# Mutants of a nanobody modelled against a putative Trypanosoma ADP-ribosylation factor-like protein

The starting design was a 126-residue nanobody (VHH) placed against a putative ADP-ribosylation factor-like protein from Trypanosoma. All structures and binding effects described here were computed rather than measured. Numbering is sequential along each chain, not by an antibody scheme.

Target: MGNLVARLRELFSSERKLEMCLVGLENSGKTTLLNVLSVGHPIETFPTVGLNVKMVRKQGVQLKVWDLGGQERFRSEWGRYTQGCDCIIYCVDSSDFQRTELAKRELHKLLEDKALHGLPMLVCLNKIDLEPHMSKEECVEFLNLQVLRDNPWLVIPISALRQININEVVDWLVKNSHS

Starting nanobody: QVQLQESGGGLVQAGGSLRLSCAASGGTLSTSPMAWFRQAPGKAREFAAGINWNGGITDYEDSVKGRFTISRDNAKNTMYLQMNSLKPEDTAVYYCAASLLGGFRLSNLERYVDYWGKGTQVTVSS

Structure prediction before any mutation:
């Protein structure tokens, strides 16, 4: 299926159930990706103490988005937003080599949460329209993904802004949804 | 669509060596774990050796550890199994397998396999 809209319609069908958590450092492009995935559905914002959660809900599908970086004091609150999640998308700015160590640390701290053990994870290596940017192989190395044992993962290079490889993201979400 | 093709099997005397190859075509597996499984006559298929995407992590079933060496060449999209000091109990059909996913122990790859090869026979005579 080459039409992104048709793939998104399939994701949001009444036959599907999915709660997805989209996380990453600020400015990784999470909001842009949510907007692309939410075409035709309203986005709700739920302010909490020091943490804004954006959400798209329709029928059995819920997409939740929040920032990780600089918010370590709210780590104990992450459990409220990770409960019930079926999968994780970790969004990484592929052009931001200066924050790769932080992105690695925040990812590994996030995955210490037992509520996330066993959940499939998609690493969206975003902003591949910019130069220079990480390759998929560099991403696996820089985030030290090979040591993960409890979260089956996949890396997809994307551009949310230019809608490059978004069909692959939607295919992954459909695979990890319940019908 | 990725296809996996094994080669290098055959008949060898006990104590001998063979090198198996698994060439992938129709796509790249440069971030994918891969493994060799084997199935002896009348037995269930079992994990023999596994390798992560860049070769930095390997795992071996106990009975082959020290005798088998798994490796890969991502430029050639090919995985290898060097089998030394072969024993009659190593007689089996050897299958290569690959997963598009990471994040699991290599010995569990069968649960996450996306592609299987057709298998190559290894026969070790006494």

The nanobody's Ser30 and Thr31 (CDR1) and Trp53 (CDR2) lay against the target helix spanning Lys136 to Glu141. CDR3 followed a target loop and the strand carrying Trp153 and Leu154, making backbone hydrogen bonds through Gly102 and Gly103. All mutations below are in the nanobody, and the partners they contact are target residues.

## Ser30→Tyr, Thr31→Asn, Gly103→Tyr

Ser30 hydrogen-bonded to Glu137, Thr31 packed against Lys136, Glu137 and Val140, and Gly103 bonded to the backbone of Asp150 and Asn151. The mutant was predicted to bind far more weakly than the start. It had no reliable pose, so crowding by the tyrosines is only a possibility.

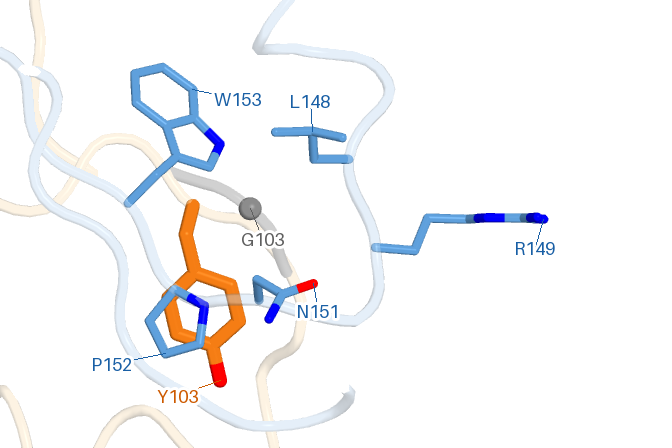
Gly103→Tyr near target Asn151, Pro152 and Trp153, with the old residue gray, the new orange and the target blue. The close-ups each come from a single predicted structure, whose polar contacts are dashed; the text goes by what most predictions agree on, which may be fewer bonds.

## Leu101→Tyr, Gly102→Asp

In CDR3, Leu101 rested on Trp153 and Leu154, while Gly102 shared a backbone hydrogen bond with Trp153. Predicted binding was essentially unchanged, and the start remained the running best. Tyr101 reached Pro120, Pro152 and Trp172, and Asp102 formed a salt bridge with Lys136. Lost packing at nanobody positions 30, 31 and 57 may have offset these gains.

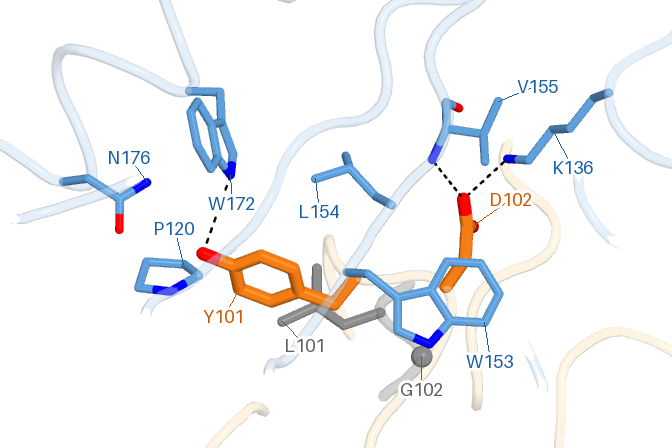
Leu101→Tyr and Gly102→Asp with target Lys136, Trp153, Leu154 and Trp172.

## Ser30→His, Trp53→Arg, Leu100→Met

Ser30 bonded to Glu137, Trp53 covered Glu137, Val140 and Glu141, and Leu100 of CDR3 grazed the strand. The combination was computed to be strongly unfavorable. No dependable pose emerged. Although arginine could complement the glutamates, it may have been a poor substitute for a broad ring over Val140.

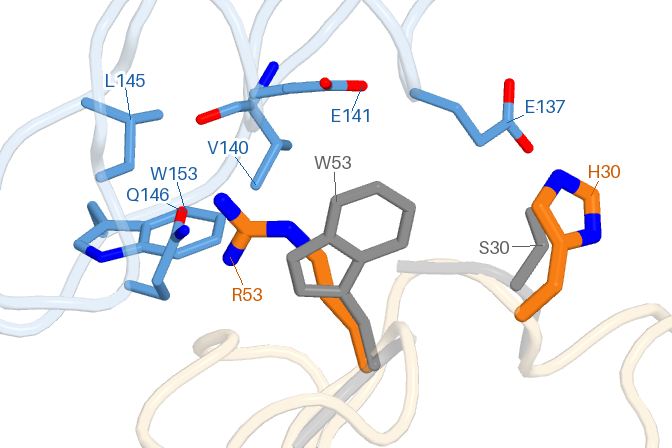
Trp53→Arg and Ser30→His, laid onto the earlier pose, by target Glu137, Val140 and Glu141.

## Ser30→Asn, Trp53→Thr, Phe104→Asp

Ser30 and Trp53 met the helix, and Phe104 of CDR3 brushed Leu148 and Arg149. This mutant came out far behind in the prediction. Its placement was uncertain, but removing two aromatic rings plausibly cost packing at the interface or within the nanobody.

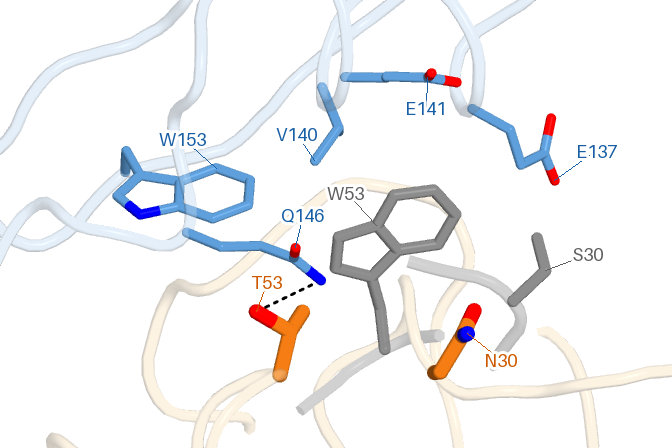
Trp53→Thr and Ser30→Asn near target Glu137, Val140 and Glu141.

## Ser32→Asn, Leu101→Tyr, Arg105→Ser

Ser32 of CDR1 had no steady partner, Leu101 lay on the strand, and Arg105 of CDR3 pressed against the like-charged Arg149. The mutations were predicted to stabilize the complex, and this became the running best.

Tyr101 kept the strand contacts, added Pro152 and Trp172, and hydrogen-bonded to the latter. Asn32 and Ser105 made no lasting contacts, and Ser30 lost hold of Glu137. Wider aromatic packing and relief of charge repulsion probably contributed, though neither was tested alone.

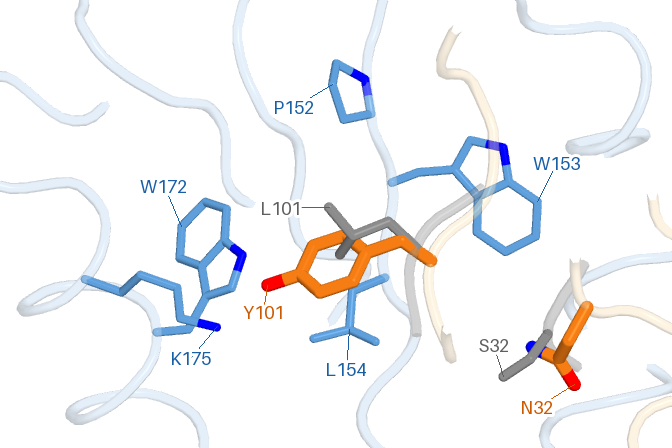
Leu101→Tyr and Ser32→Asn with target Pro152, Trp153, Leu154 and Trp172.

## Leu100→Arg, Tyr101→Leu, Ser105→Glu

Leu100 skimmed the strand, Tyr101 spanned Pro152 to Leu154 and Trp172, and Ser105 stood clear. Much weaker binding was predicted than for the running best. The model gave no trustworthy pose. Since the start accommodated Leu101, the new charges may have shared responsibility.

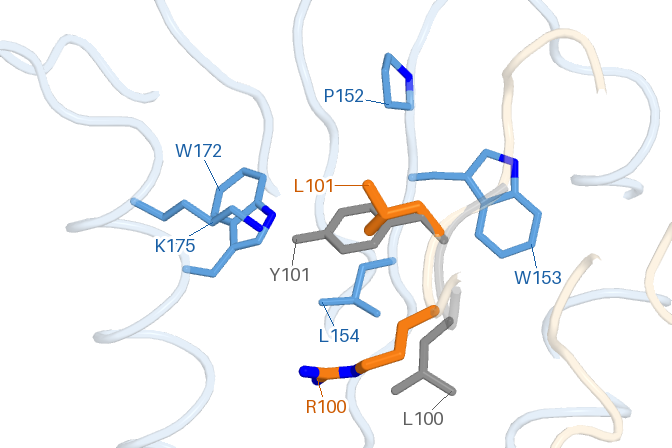
Tyr101→Leu and Leu100→Arg near target Trp153, Leu154 and Trp172.

## Leu100→Pro, Gly103→Asn

Leu100 lightly touched the strand, as Gly103 now did the stretch from Leu148 to Trp153. The pair came out behind in the prediction. Asn103 hydrogen-bonded to the backbone of Leu148, Asn151 and Trp153, while Pro100 made only glancing contact. Tyr101 lost its packing on Trp172, which may have outweighed the new bonds.

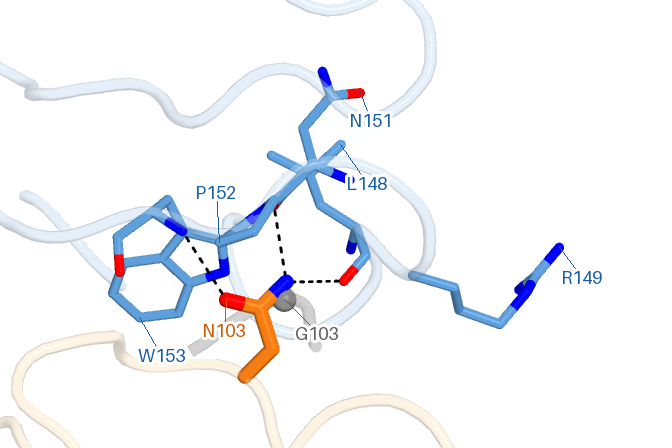
Gly103→Asn with target Leu148, Asn151, Pro152 and Trp153.

## Leu100→Met, Phe104→Asp

Both original residues were peripheral, Leu100 beside the strand and Phe104 beside Arg149. Replacing them was predicted to destabilize the complex severely. No pose could be assigned with confidence. The slight original contacts do not explain so large a loss, and these residues may instead have supported the shape of CDR3.

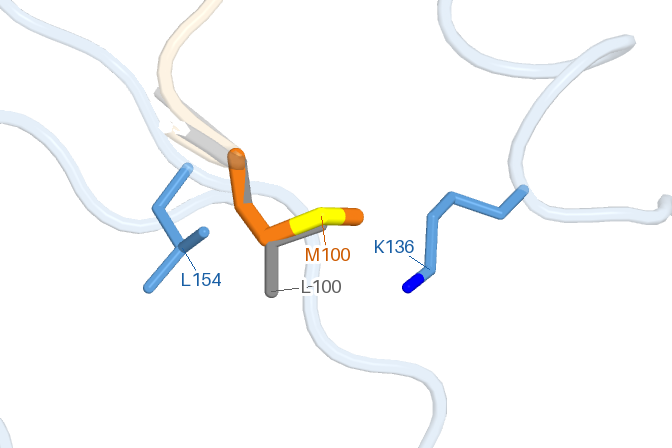
Leu100→Met, laid onto the earlier pose, near target Lys136 and Leu154.

## Leu100→Ser, Tyr101→Glu

Leu100 bordered the strand, where Tyr101 packed while also bonding to Trp172. The change was computed to be highly unfavorable. The pose was unresolved, but a carboxylate would be expected to suit this largely nonpolar patch poorly.

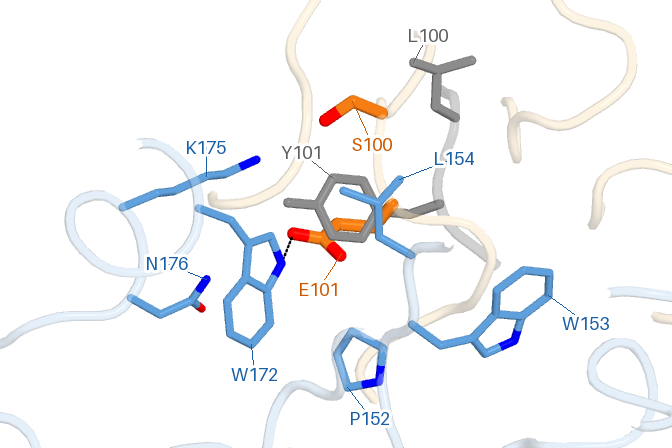
Tyr101→Glu and Leu100→Ser near target Pro152, Leu154 and Trp172.

## Gly103→Asn

Gly103 lay loosely along Leu148 to Trp153. The single mutant was predicted to bind much more weakly. Asn103 again bonded to the target backbone and packed on Pro152 and Trp153, but the nanobody shifted. Those added contacts do not account for the loss.

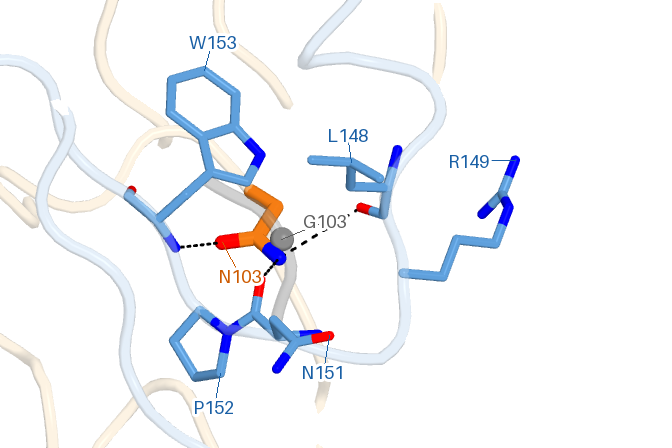
Gly103→Asn beside target Leu148, Asn151 and Trp153.

## Ile57→Thr, Leu100→Asn, Gly102→Arg

Ile57 of CDR2 brushed Arg149, Leu100 edged the strand, and Gly102 bonded to the Trp153 backbone. The prediction placed this mutant behind the running best. Arg102 kept that bond and formed a salt bridge with Glu137, Thr57 lost contact, and Asn100 stayed marginal. Giving up two hydrophobic side chains may have cost more than the ion pair returned.

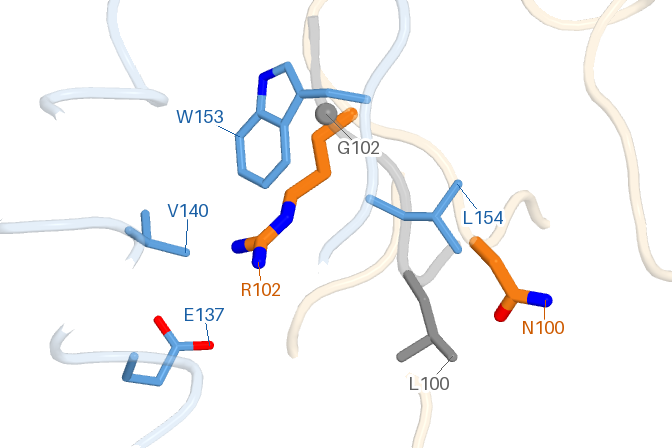
Gly102→Arg and Leu100→Asn with target Glu137, Trp153 and Leu154.

## Leu100→Pro, Asn108→Arg

Leu100 made only faint contact with the strand, and Asn108 of CDR3 had no steady partner. Tighter binding was predicted, making this the running best. Pro100 packed on Leu154, and Tyr101 moved its hydrogen bond from Trp172 to Lys175. Proline may have stiffened the loop. Arg108 stayed off the target, so any contribution from it was probably indirect.

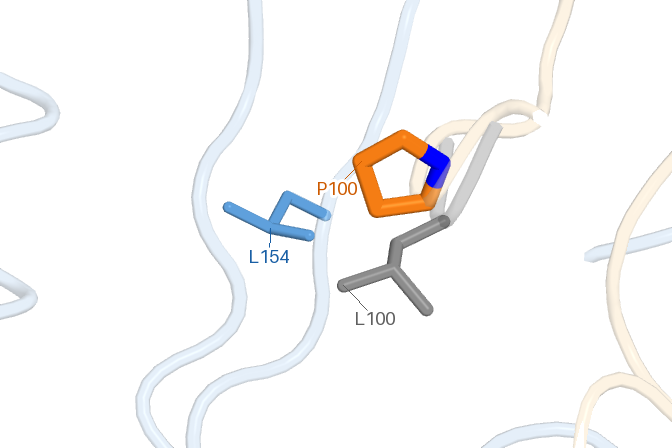
Leu100→Pro beside target Leu154.

## Thr28→Tyr, Ile57→Gln, Gly102→Met

Thr28 of CDR1 grazed Glu137, Ile57 grazed Arg149, and Gly102 held the Trp153 backbone. These mutations were computed to be unfavorable. Met102 kept the bond and packed against Lys136 and Trp153 to Val155, while Tyr28 and Gln57 found no stable partners. The pose shifted, perhaps to accommodate methionine, and the nanobody's Thr31 and Trp53 lost Gln146.

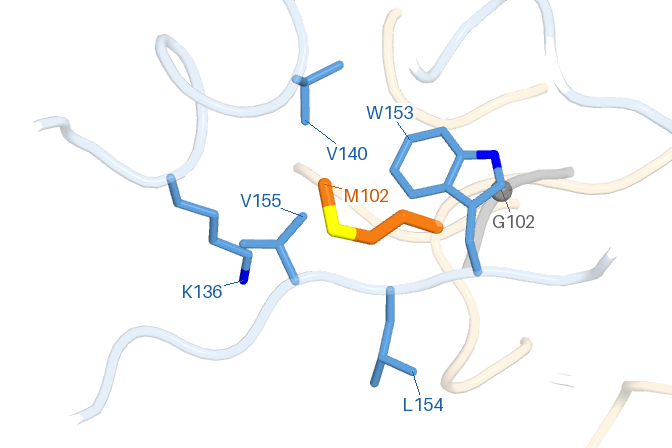
Gly102→Met with target Lys136, Trp153, Leu154 and Val155.

## Ser30→Lys, Trp53→Ser

Ser30 was now barely in contact with Glu137, and Trp53 packed on Gln146. The mutant was predicted to destabilize the complex greatly. Lys30 formed no lasting salt bridge, Ser53 scarcely reached Gln146, and Thr31 lost its backbone hydrogen bond to that residue. Loss of the large ring was a likely cause.

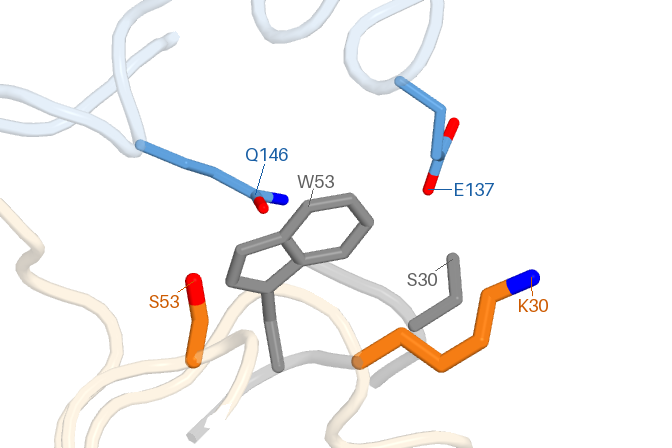
Trp53→Ser and Ser30→Lys near target Glu137 and Gln146.

## Gly103→Asn with Pro100 and Arg108 in place

Gly103 still made only light contact from Leu148 to Trp153. Here the mutation came out ahead in the prediction and was kept. Asn103 bonded to the same backbone groups as before. The pose shifted, restoring the contacts of Ser30 and Trp53 with Glu137 and of Thr31 with Lys136.

The earlier Pro100/Asn103 mutant differed only in lacking Arg108. That residue may therefore have helped CDR3 accommodate asparagine, although the contacts do not show how.

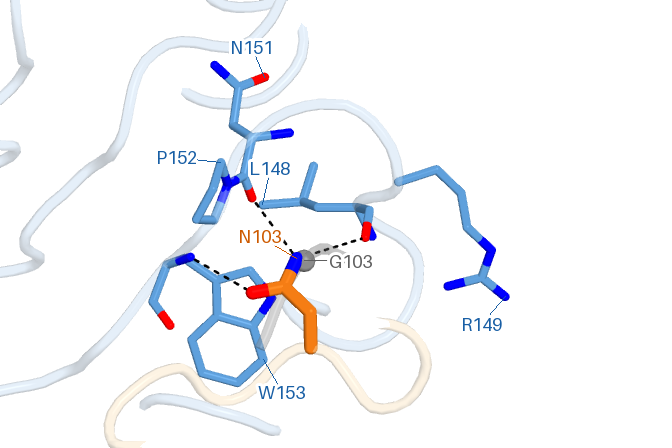
Gly103→Asn against target Leu148, Asn151, Pro152 and Trp153.

## The resulting design

The best design overall carried Ser32→Asn, Leu100→Pro, Leu101→Tyr, Gly103→Asn, Arg105→Ser and Asn108→Arg. It was predicted to bind far more tightly than the start, with a confidently modelled interface.

Final nanobody: QVQLQESGGGLVQAGGSLRLSCAASGGTLSTNPMAWFRQAPGKAREFAAGINWNGGITDYEDSVKGRFTISRDNAKNTMYLQMNSLKPEDTAVYYCAASPYGNFSLSRLERYVDYWGKGTQVTVSS

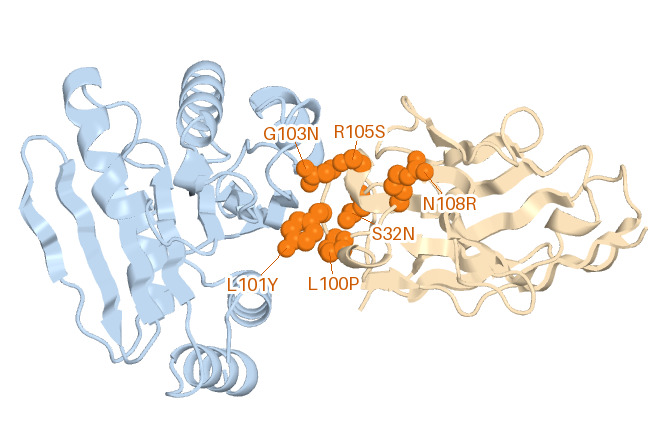
The final complex, with the target pale blue, the nanobody pale orange and side chains differing from the start as orange spheres.

## What the predictions favor

On the target's Lys136 to Glu141 helix, the predictions favored small polar residues at nanobody positions 30 and 31 and the broad ring of Trp53. Along the strand, they favored Tyr101, which packed on Pro120 and Pro152 to Leu154 and bonded to Trp172, and Gly102, which paired with the Trp153 backbone. Asn103 bonded to the target's loop and strand backbone but was favorable only with Pro100 and Arg108 both present. The nanobody's Leu106 and Tyr112 also covered Pro152, and its Asp114 paired with Lys175.

The predictions argued against replacing Trp53, Tyr101 or Phe104, and perhaps against a positive charge facing Arg149, although these changes were only tested in combinations. No mutant with a larger residue at position 102 came out ahead, even when it added a salt bridge.